The target was a bacterial DUF4240 domain-containing protein, and the sequence used may represent a single domain of it.

Target sequence: MKKDASKLMTEEKFWTIIENSNRGRNLKECLTPLSEEELFGFIYWWRHFCNISYRQDLWAVAYVVLGGCSDDGFDYFRFWLISRGRKIFEKALEDVDSLCDVFSELEDPEGDDYPEQELLDYVAMEILNERAGEDDYYYVLEENYLLPSYTHEIEFEWDEDDEESIRKICPRTFDKWKDNDVF

The binding site spanned helices and loops and was strongly acidic, with aspartates and glutamates surrounding tyrosines and a glycine-rich loop. The binder was a helical miniprotein of 94 residues.

Starting binder sequence: SEKHFYERLYFLLRKQLKKMKRNGVDEEIVEEYDKLLAEFKEAIKEGDFEKAEEVHKELYAILLYVYKNTKDEEFKEILEKFFKNLERVAKRHQ

Folding the sequences together gives this model.
Amino acid sequence: MKKDASKLMTEEKFWTIIENSNRGRNLKECLTPLSEEELFGFIYWWRHFCNISYRQDLWAVAYVVLGGCSDDGFDYFRFWLISRGRKIFEKALEDVDSLCDVFSELEDPEGDDYPEQELLDYVAMEILNERAGEDDYYYVLEENYLLPSYTHEIEFEWDEDDEESIRKICPRTFDKWKDNDVF
Amino acid sequence: SEKHFYERLYFLLRKQLKKMKRNGVDEEIVEEYDKLLAEFKEAIKEGDFEKAEEVHKELYAILLYVYKNTKDEEFKEILEKFFKNLERVAKRHQ
């Protein structure tokens, strides 16, 4: 019977690690001291937050700011969003238009703070692989633990060809960031 | 990933189409650019990255032509920023 990975790390510790990671830049250093079980717990919460942010309204924000946003791009946007810390993440879930101000305050929006951060998703598992001397240590986690499922469908309330449908979701972000020259 | 790189380029190049229309670029140029954008998107979808690179070069050449011939200094500055953005995307990806 598979174990519950959510019990291997508290949500509070997950966010402490994220917030100590300097917007994800030092995530590997933050995760390297962790035990195998703690890394599994981190992966649980990482996937949990990736799942609950998989929403059509957040996708509209990403689409506006980035001038388009594929499935992969939205994955990387959500990794970036988690890296901004608990307060920003939770506020964005409550009101996606709150991100309008976040984009304005980025220190390096064209570089290190660019809102697509693919590599963050790999860090914990890469540490596990290196320790085990294997390329796919993920099978141990998957065989022994219950993990969050990614399987849900999105019903869009917006259409890329209908600008008003996007603006309804995130009017402040739309008005400020549509067709911007920064991202 | 190589697919994501070309997808990011596609979105940036598509954004310039909208700006060309708003700034009154000649309709024949806009139509040629739009046709190439569709070819670019299709090549990316098919995973034909050699074709995607060739179409990207054609799109870039059109933007250089527009840049050289526009009288609008504000639009010219927009295109200069765009060219810098393309360089950053290329450097950031691999």

All structures and outcomes below are a structural model's predictions and have not been verified by measurement. Every mutation was made in the binder, and each mutant was built from and compared with the best design up to that point, called the incumbent.

Introducing R8Y, F11L and K15P into helix 1 of the starting design sharply decreased its predicted affinity. R8 had hydrogen-bonded to the backbone of target L66 and G68 and formed a salt bridge with E116. F11 had rested on the target's G67–C69 loop, and K15 had bonded to the backbone of target N180. The mutant could not be placed reliably. Lost positive charge, a smaller side chain on the loop and a helix-disrupting proline could each have contributed.

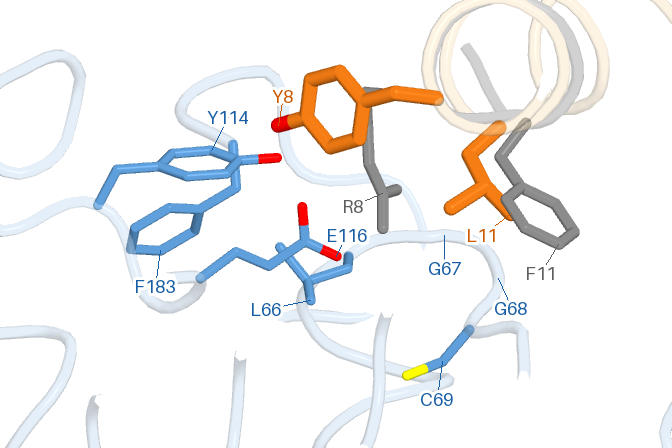
R8Y and F11L laid onto the earlier pose near target L66–C69 and E116, with old side chains in gray, new ones in orange and target residues in blue. Each close-up shows one of several predicted models, with close polar atoms joined by dashes; some don't hold up in repeat predictions, and the text doesn't count them.

With R14N, K15N and R92I in place, the binder was predicted to bind better, and this mutant became the incumbent. In helix 1, N14 gave up the arginine's bonds to target Y63, G67 and E160, and N15 only grazed D179. In helix 4, I92 lay against target E110 as well as Y114. The pose shifted: binder K18 gained a salt bridge with target D161, H4 reached E116 more closely and F11 moved off G67 toward S70, while R8 lost its bonds to G68 and E116. The gain may have reflected this overall reseating.

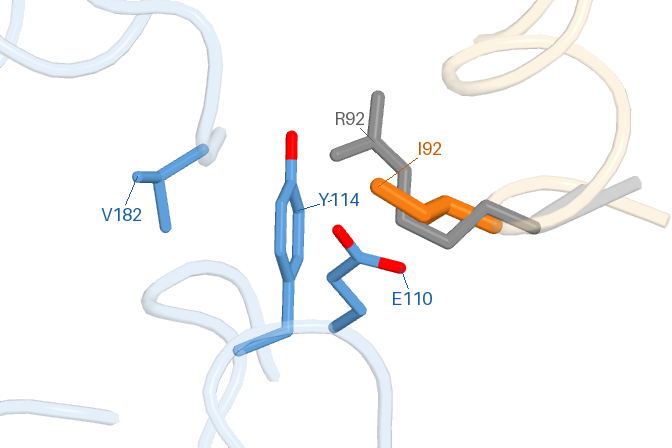
R92I beside target E110, Y114 and V182, with the old binder laid onto the new pose.

The combination of K18E, K81V and H93R greatly weakened predicted affinity. K18 had paired with target D161, while in helix 4, K81 had bonded to the backbone of D179 and H93 had stacked against and hydrogen-bonded to Y114. No dependable pose emerged. Placing a glutamate opposite an aspartate was a likely liability, although its effect was not isolated.

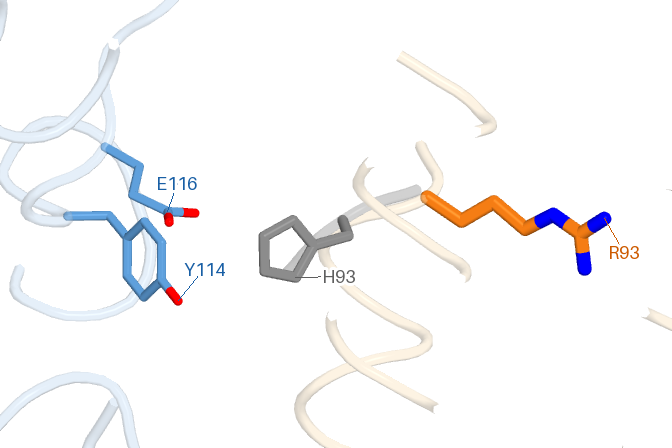
H93R laid onto the earlier pose beside target Y114 and E116.

Introducing E7D and N14K increased predicted affinity, and both were carried forward. E7 had hydrogen-bonded to target S70 but sat close to the like charge of D72. The shorter D7 packed against S70 without that close approach. K14 brought a positive charge to the edge of target E160 and D161, where N14 had made no lasting contact. Binder F11 also gained target Y63, and N15 bonded to the G67 backbone. Both mutations plausibly improved the charge match.

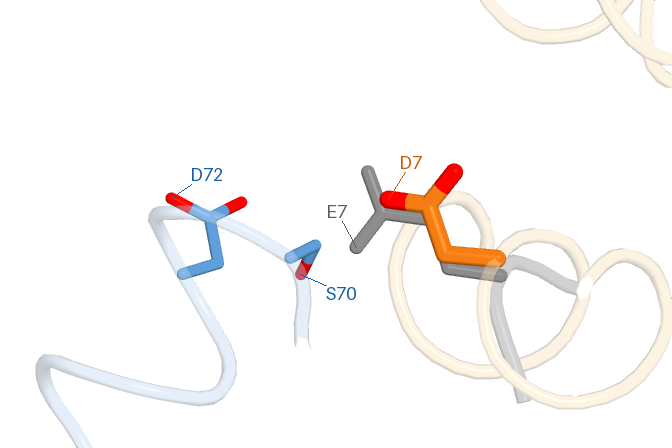
E7D beside target S70 and D72.

With H4N, K19R and R88N in place, the binder was expected to bind far worse. H4, early in helix 1, had packed against target Y76 and hydrogen-bonded to E116, and K19 had paired with D179. R88, in helix 4, had lain against target E110 and bonded to the backbone of the terminal residues D181, V182 and F183. The model found no convincing pose. K19R conserved charge, so suspicion fell more on the asparagines, which lacked the histidine's ring and the arginine's reach and charge.

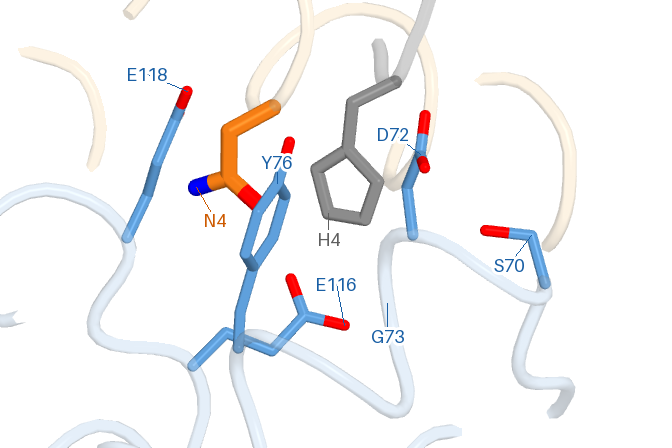
H4N among target S70, D72, Y76 and E116.

Pairing R8N with R88M severely weakened predicted affinity and left the pose undetermined. In the incumbent, R8 donated hydrogen bonds to target Y114 and the L66 backbone, and R88 held the target's C-terminus. Asparagine was probably too short to stand in for R8. Methionine preserved much of the length of R88, but offered neither a charge nor a donor for backbone carbonyls.

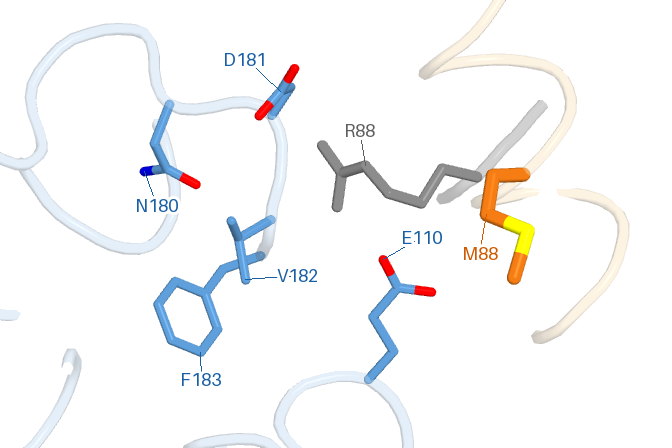
R88M laid onto the earlier pose near target E110 and N180–F183.

Introducing R22F, R88I and I92L produced a large decrease in predicted affinity. The salt bridge from R22 in helix 1 to target E163 disappeared, as did the R88 network and the packing of I92 on target Y114. None of the new side chains kept a stable contact. Exchanging arginines for hydrophobic residues appeared poorly suited to this acidic surface.

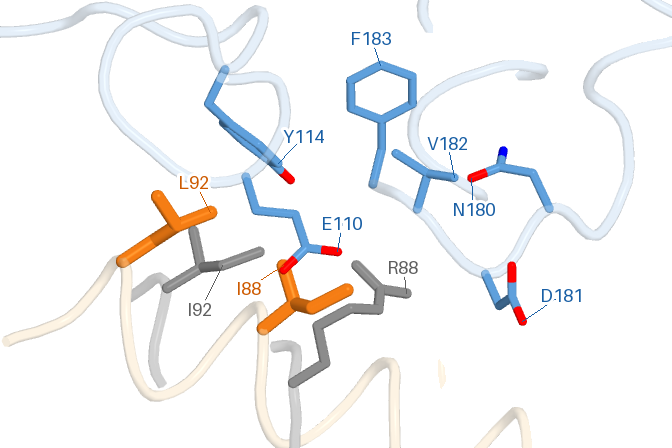
R88I and I92L near target E110, Y114 and D181–F183.

With K3H, R88K and I92F in place, the binder was predicted to bind worse. Position 3, at the start of helix 1, only brushed target D72 with either residue. K88 formed a salt bridge with target E110 but lacked the arginine's bonds to the C-terminus, and F92 left Y114 and merely skimmed E110. A new salt bridge between binder K81 and target D181 apparently did not compensate. Either helix 4 mutation could have accounted for the decline.

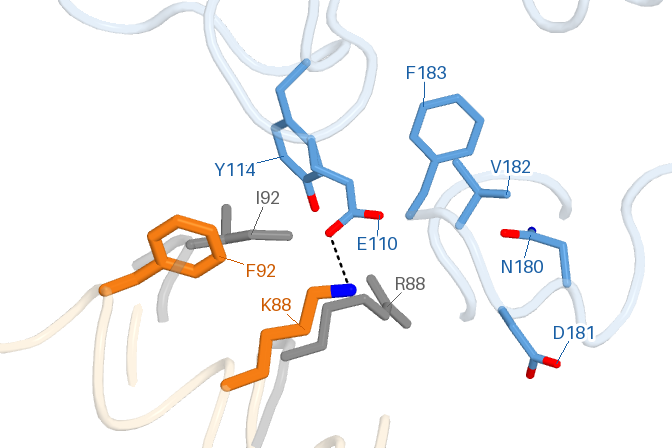
R88K and I92F near target E110, Y114 and D181–F183.

The set F11R, N15S and K19R markedly weakened predicted affinity, and no pose could be assigned with confidence. F11 had covered target Y63, G68, C69 and S70, N15 had bonded to the G67 backbone, and K19 had paired with D179. Glycine-rich loops expose flat stretches of backbone, which probably suited an aromatic ring better than a flexible, charged arginine. Serine may also have fallen short of G67.

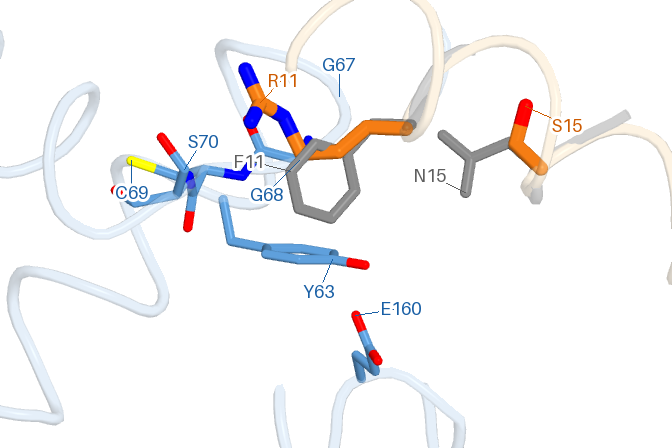
F11R and N15S laid onto the earlier pose near target Y63 and G67–S70.

Introducing R8I and K14Q steeply decreased predicted affinity, again without a reliable pose. Isoleucine could not donate the hydrogen bonds that R8 made to target L66 and Y114, and glutamine removed the charge beside target E160 and D161. Because an earlier incumbent had tolerated a neutral residue at position 14, the loss of R8 was the likelier cause.

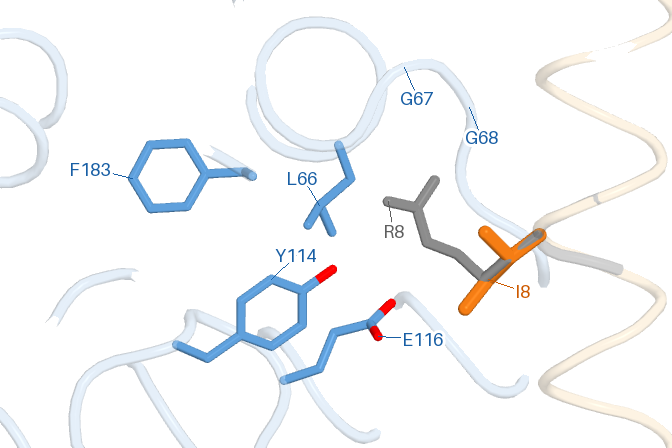
R8I laid onto the earlier pose near target L66–G68, Y114 and E116.

With H4W, R22V and N85L in place, the binder was expected to bind much worse. W4 retained the histidine's packing on target Y76 and its hydrogen bond to E116. V22 lost the salt bridge to target E163, while position 85 in helix 4 exchanged slight contact with N180 and D181 for slight contact with F183. Binder R88 also let go of target F183. These losses may have contributed, but did not clearly explain so large a drop.

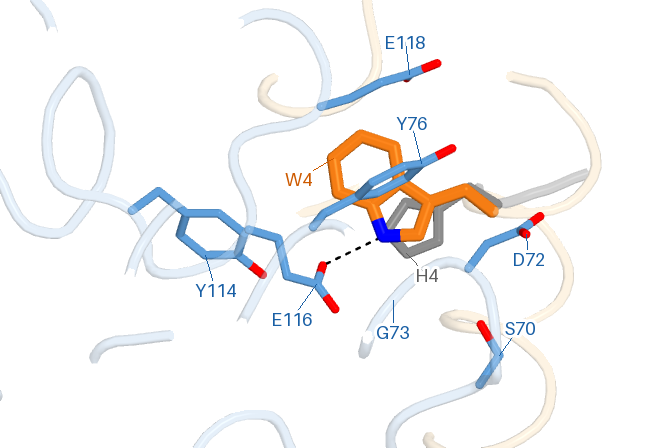
H4W among target D72, Y76, Y114 and E116.

Together, K14Q, K18I and R88Q greatly weakened predicted affinity. K14 had bordered target E160 and D161, K18 had bonded to the E160 backbone and paired with D161, and R88 had engaged E110 and the C-terminus. The mutant had no well-defined pose, consistent with positive charge having been stripped from both contacting helices at once.

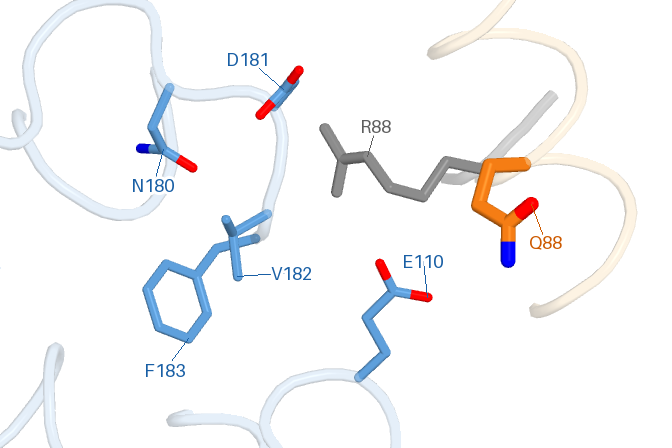
R88Q laid onto the earlier pose near target E110 and N180–F183.

Introducing H4Y and R88H caused a large fall in predicted affinity. Y4 preserved the contacts with target Y76 and E116, but the shorter, largely neutral H88 made no persistent contact. The pose shifted, separating binder I92 from target Y114 and giving binder K41 a salt bridge with E160. This pattern pointed toward weakened anchoring of helix 4, although H4Y was not tested alone.

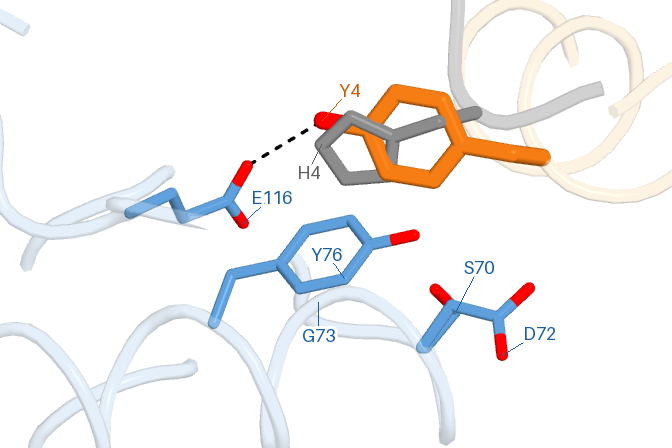
H4Y among target S70, D72, Y76 and E116.

With K18E, R22S and K81S in place, the binder was predicted to bind far worse. E18 lost the lysine's bonds to target E160 and D161, and S22 lost the salt bridge to E163. Position 81 had no regular contact before or after. The decline was most simply attributed to the lost attraction, and possible new repulsion, between helix 1 and this acidic patch.

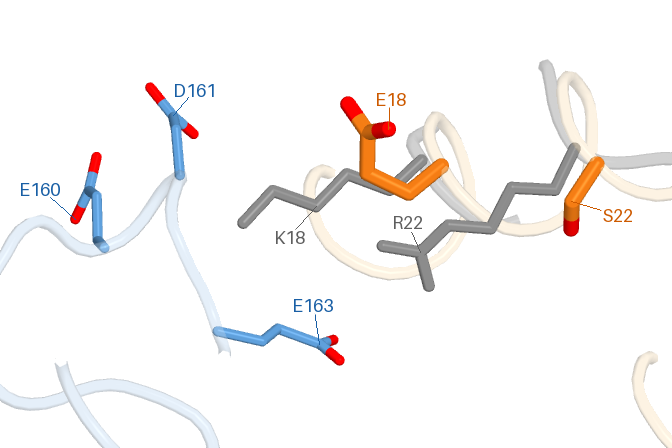
K18E and R22S near target E160, D161 and E163.

The mutations H4K, F11L and N15H strongly weakened predicted affinity. The binder adopted a different pose, in which K4 bonded to target N26, L11 lay against L119, and H15 met Y114 and the E116 backbone. These positions had previously held target Y76, E116, Y63 and the G67–S70 loop. Their original side chains therefore seemed to help set the binder's orientation.

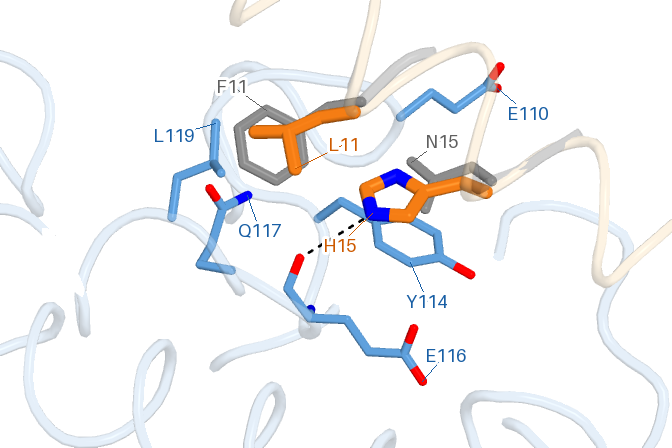
F11L and N15H near target Y114, E116 and L119, with the old binder laid onto the new pose.

Introducing R88K, I92R and H93Y into helix 4 increased predicted affinity, and this mutant became the incumbent. K88 gave up the arginine's contacts with target V182 and F183, but formed a salt bridge with E110 and bonded to the D181 backbone. R92 kept the packing on target Y114 and added a hydrogen bond to the E110 backbone. Y93 bonded to target E116, which histidine had only approached. R88K had earlier appeared in a poorer mutant alongside K3H and I92F, so its value probably depended on the accompanying residues.

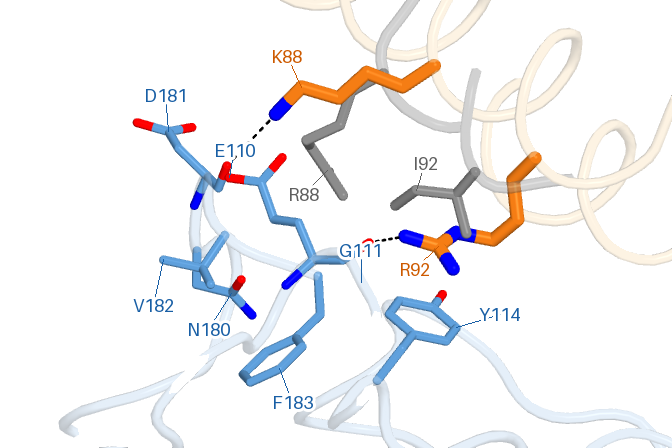
R88K and I92R near target E110, G111, Y114 and D181.

With N15K and D34S in place, the binder was expected to bind worse. K15 traded the asparagine's hydrogen bond to the target G67 backbone for a salt bridge with D179, and binder K88 gained a bond to the V182 backbone. Position 34, in helix 2, stayed clear of the target. The bond to the loop may have been worth more than the added charge pair, but an indirect effect of D34S could not be excluded.

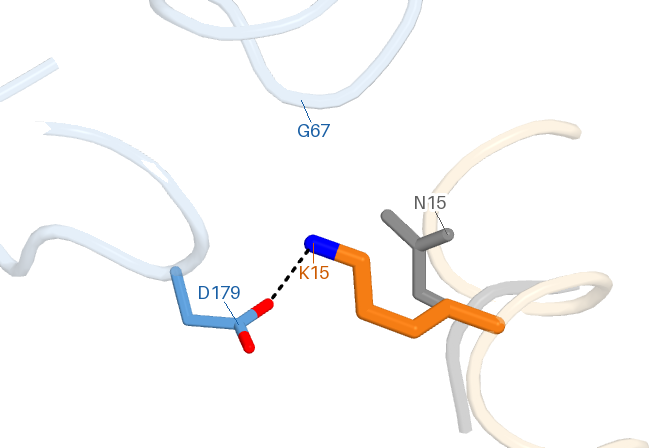
N15K near target G67 and D179.

Combining H4Q, R8Y and Y93R sharply weakened predicted affinity and yielded no trustworthy pose. H4 had engaged target Y76 and E116, R8 had packed on L66 and bonded to the L66 and G68 backbone, and Y93 had bonded to E116. Disturbing these neighboring contacts together probably unseated the binder, despite the positive charge added at position 93.

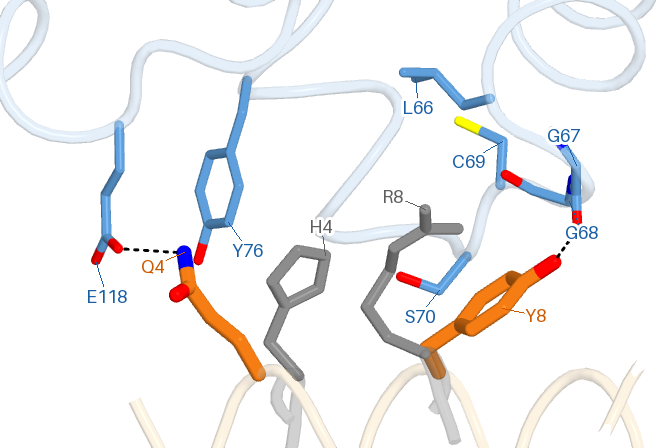
R8Y and H4Q near target L66–S70 and Y76.

The best design overall was therefore the mutant made with R88K, I92R and H93Y. It was predicted to bind far better than the starting design, with a confidently modelled interface. Its net mutations were E7D, R14K, K15N, R88K and H93Y, position 92 having returned to arginine.

Final binder sequence: SEKHFYDRLYFLLKNQLKKMKRNGVDEEIVEEYDKLLAEFKEAIKEGDFEKAEEVHKELYAILLYVYKNTKDEEFKEILEKFFKNLEKVAKRYQ

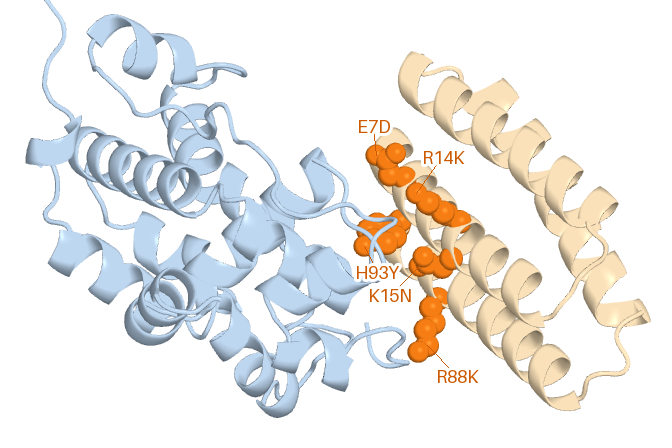
The final complex, with the target in pale blue, the binder in pale orange and side chains that differ from the start as orange spheres.

For this target, the predictions favored a binder whose helix 1 read the glycine-rich loop and its surroundings. This called for histidine at position 4 against target Y76 and E116, a short aspartate at 7 against S70, arginine at 8 bonding to the L66 and G68 backbone, an aromatic phenylalanine at 11 over Y63 and G68–S70, and asparagine at 15 bonding to G67. Lysine at 14 paired with target E160 and D161. On helix 4, the predictions favored lysines at 81 and 88 facing target D181 and E110, arginine at 92 along Y114, and tyrosine at 93 reaching E116.

The predictions disfavored mutants that placed a neutral residue at 88, replaced H4, R8 or F11, or introduced proline into helix 1. Those that removed the positive charge at 18 or 22 also fared poorly, although neither position made a steady contact in the final model. Because mutations were always tested in groups, these preferences remained inferences. Overall, they favored long, positively charged side chains toward the acidic patches, with rings and well-placed hydrogen-bond donors against the tyrosines and exposed backbone.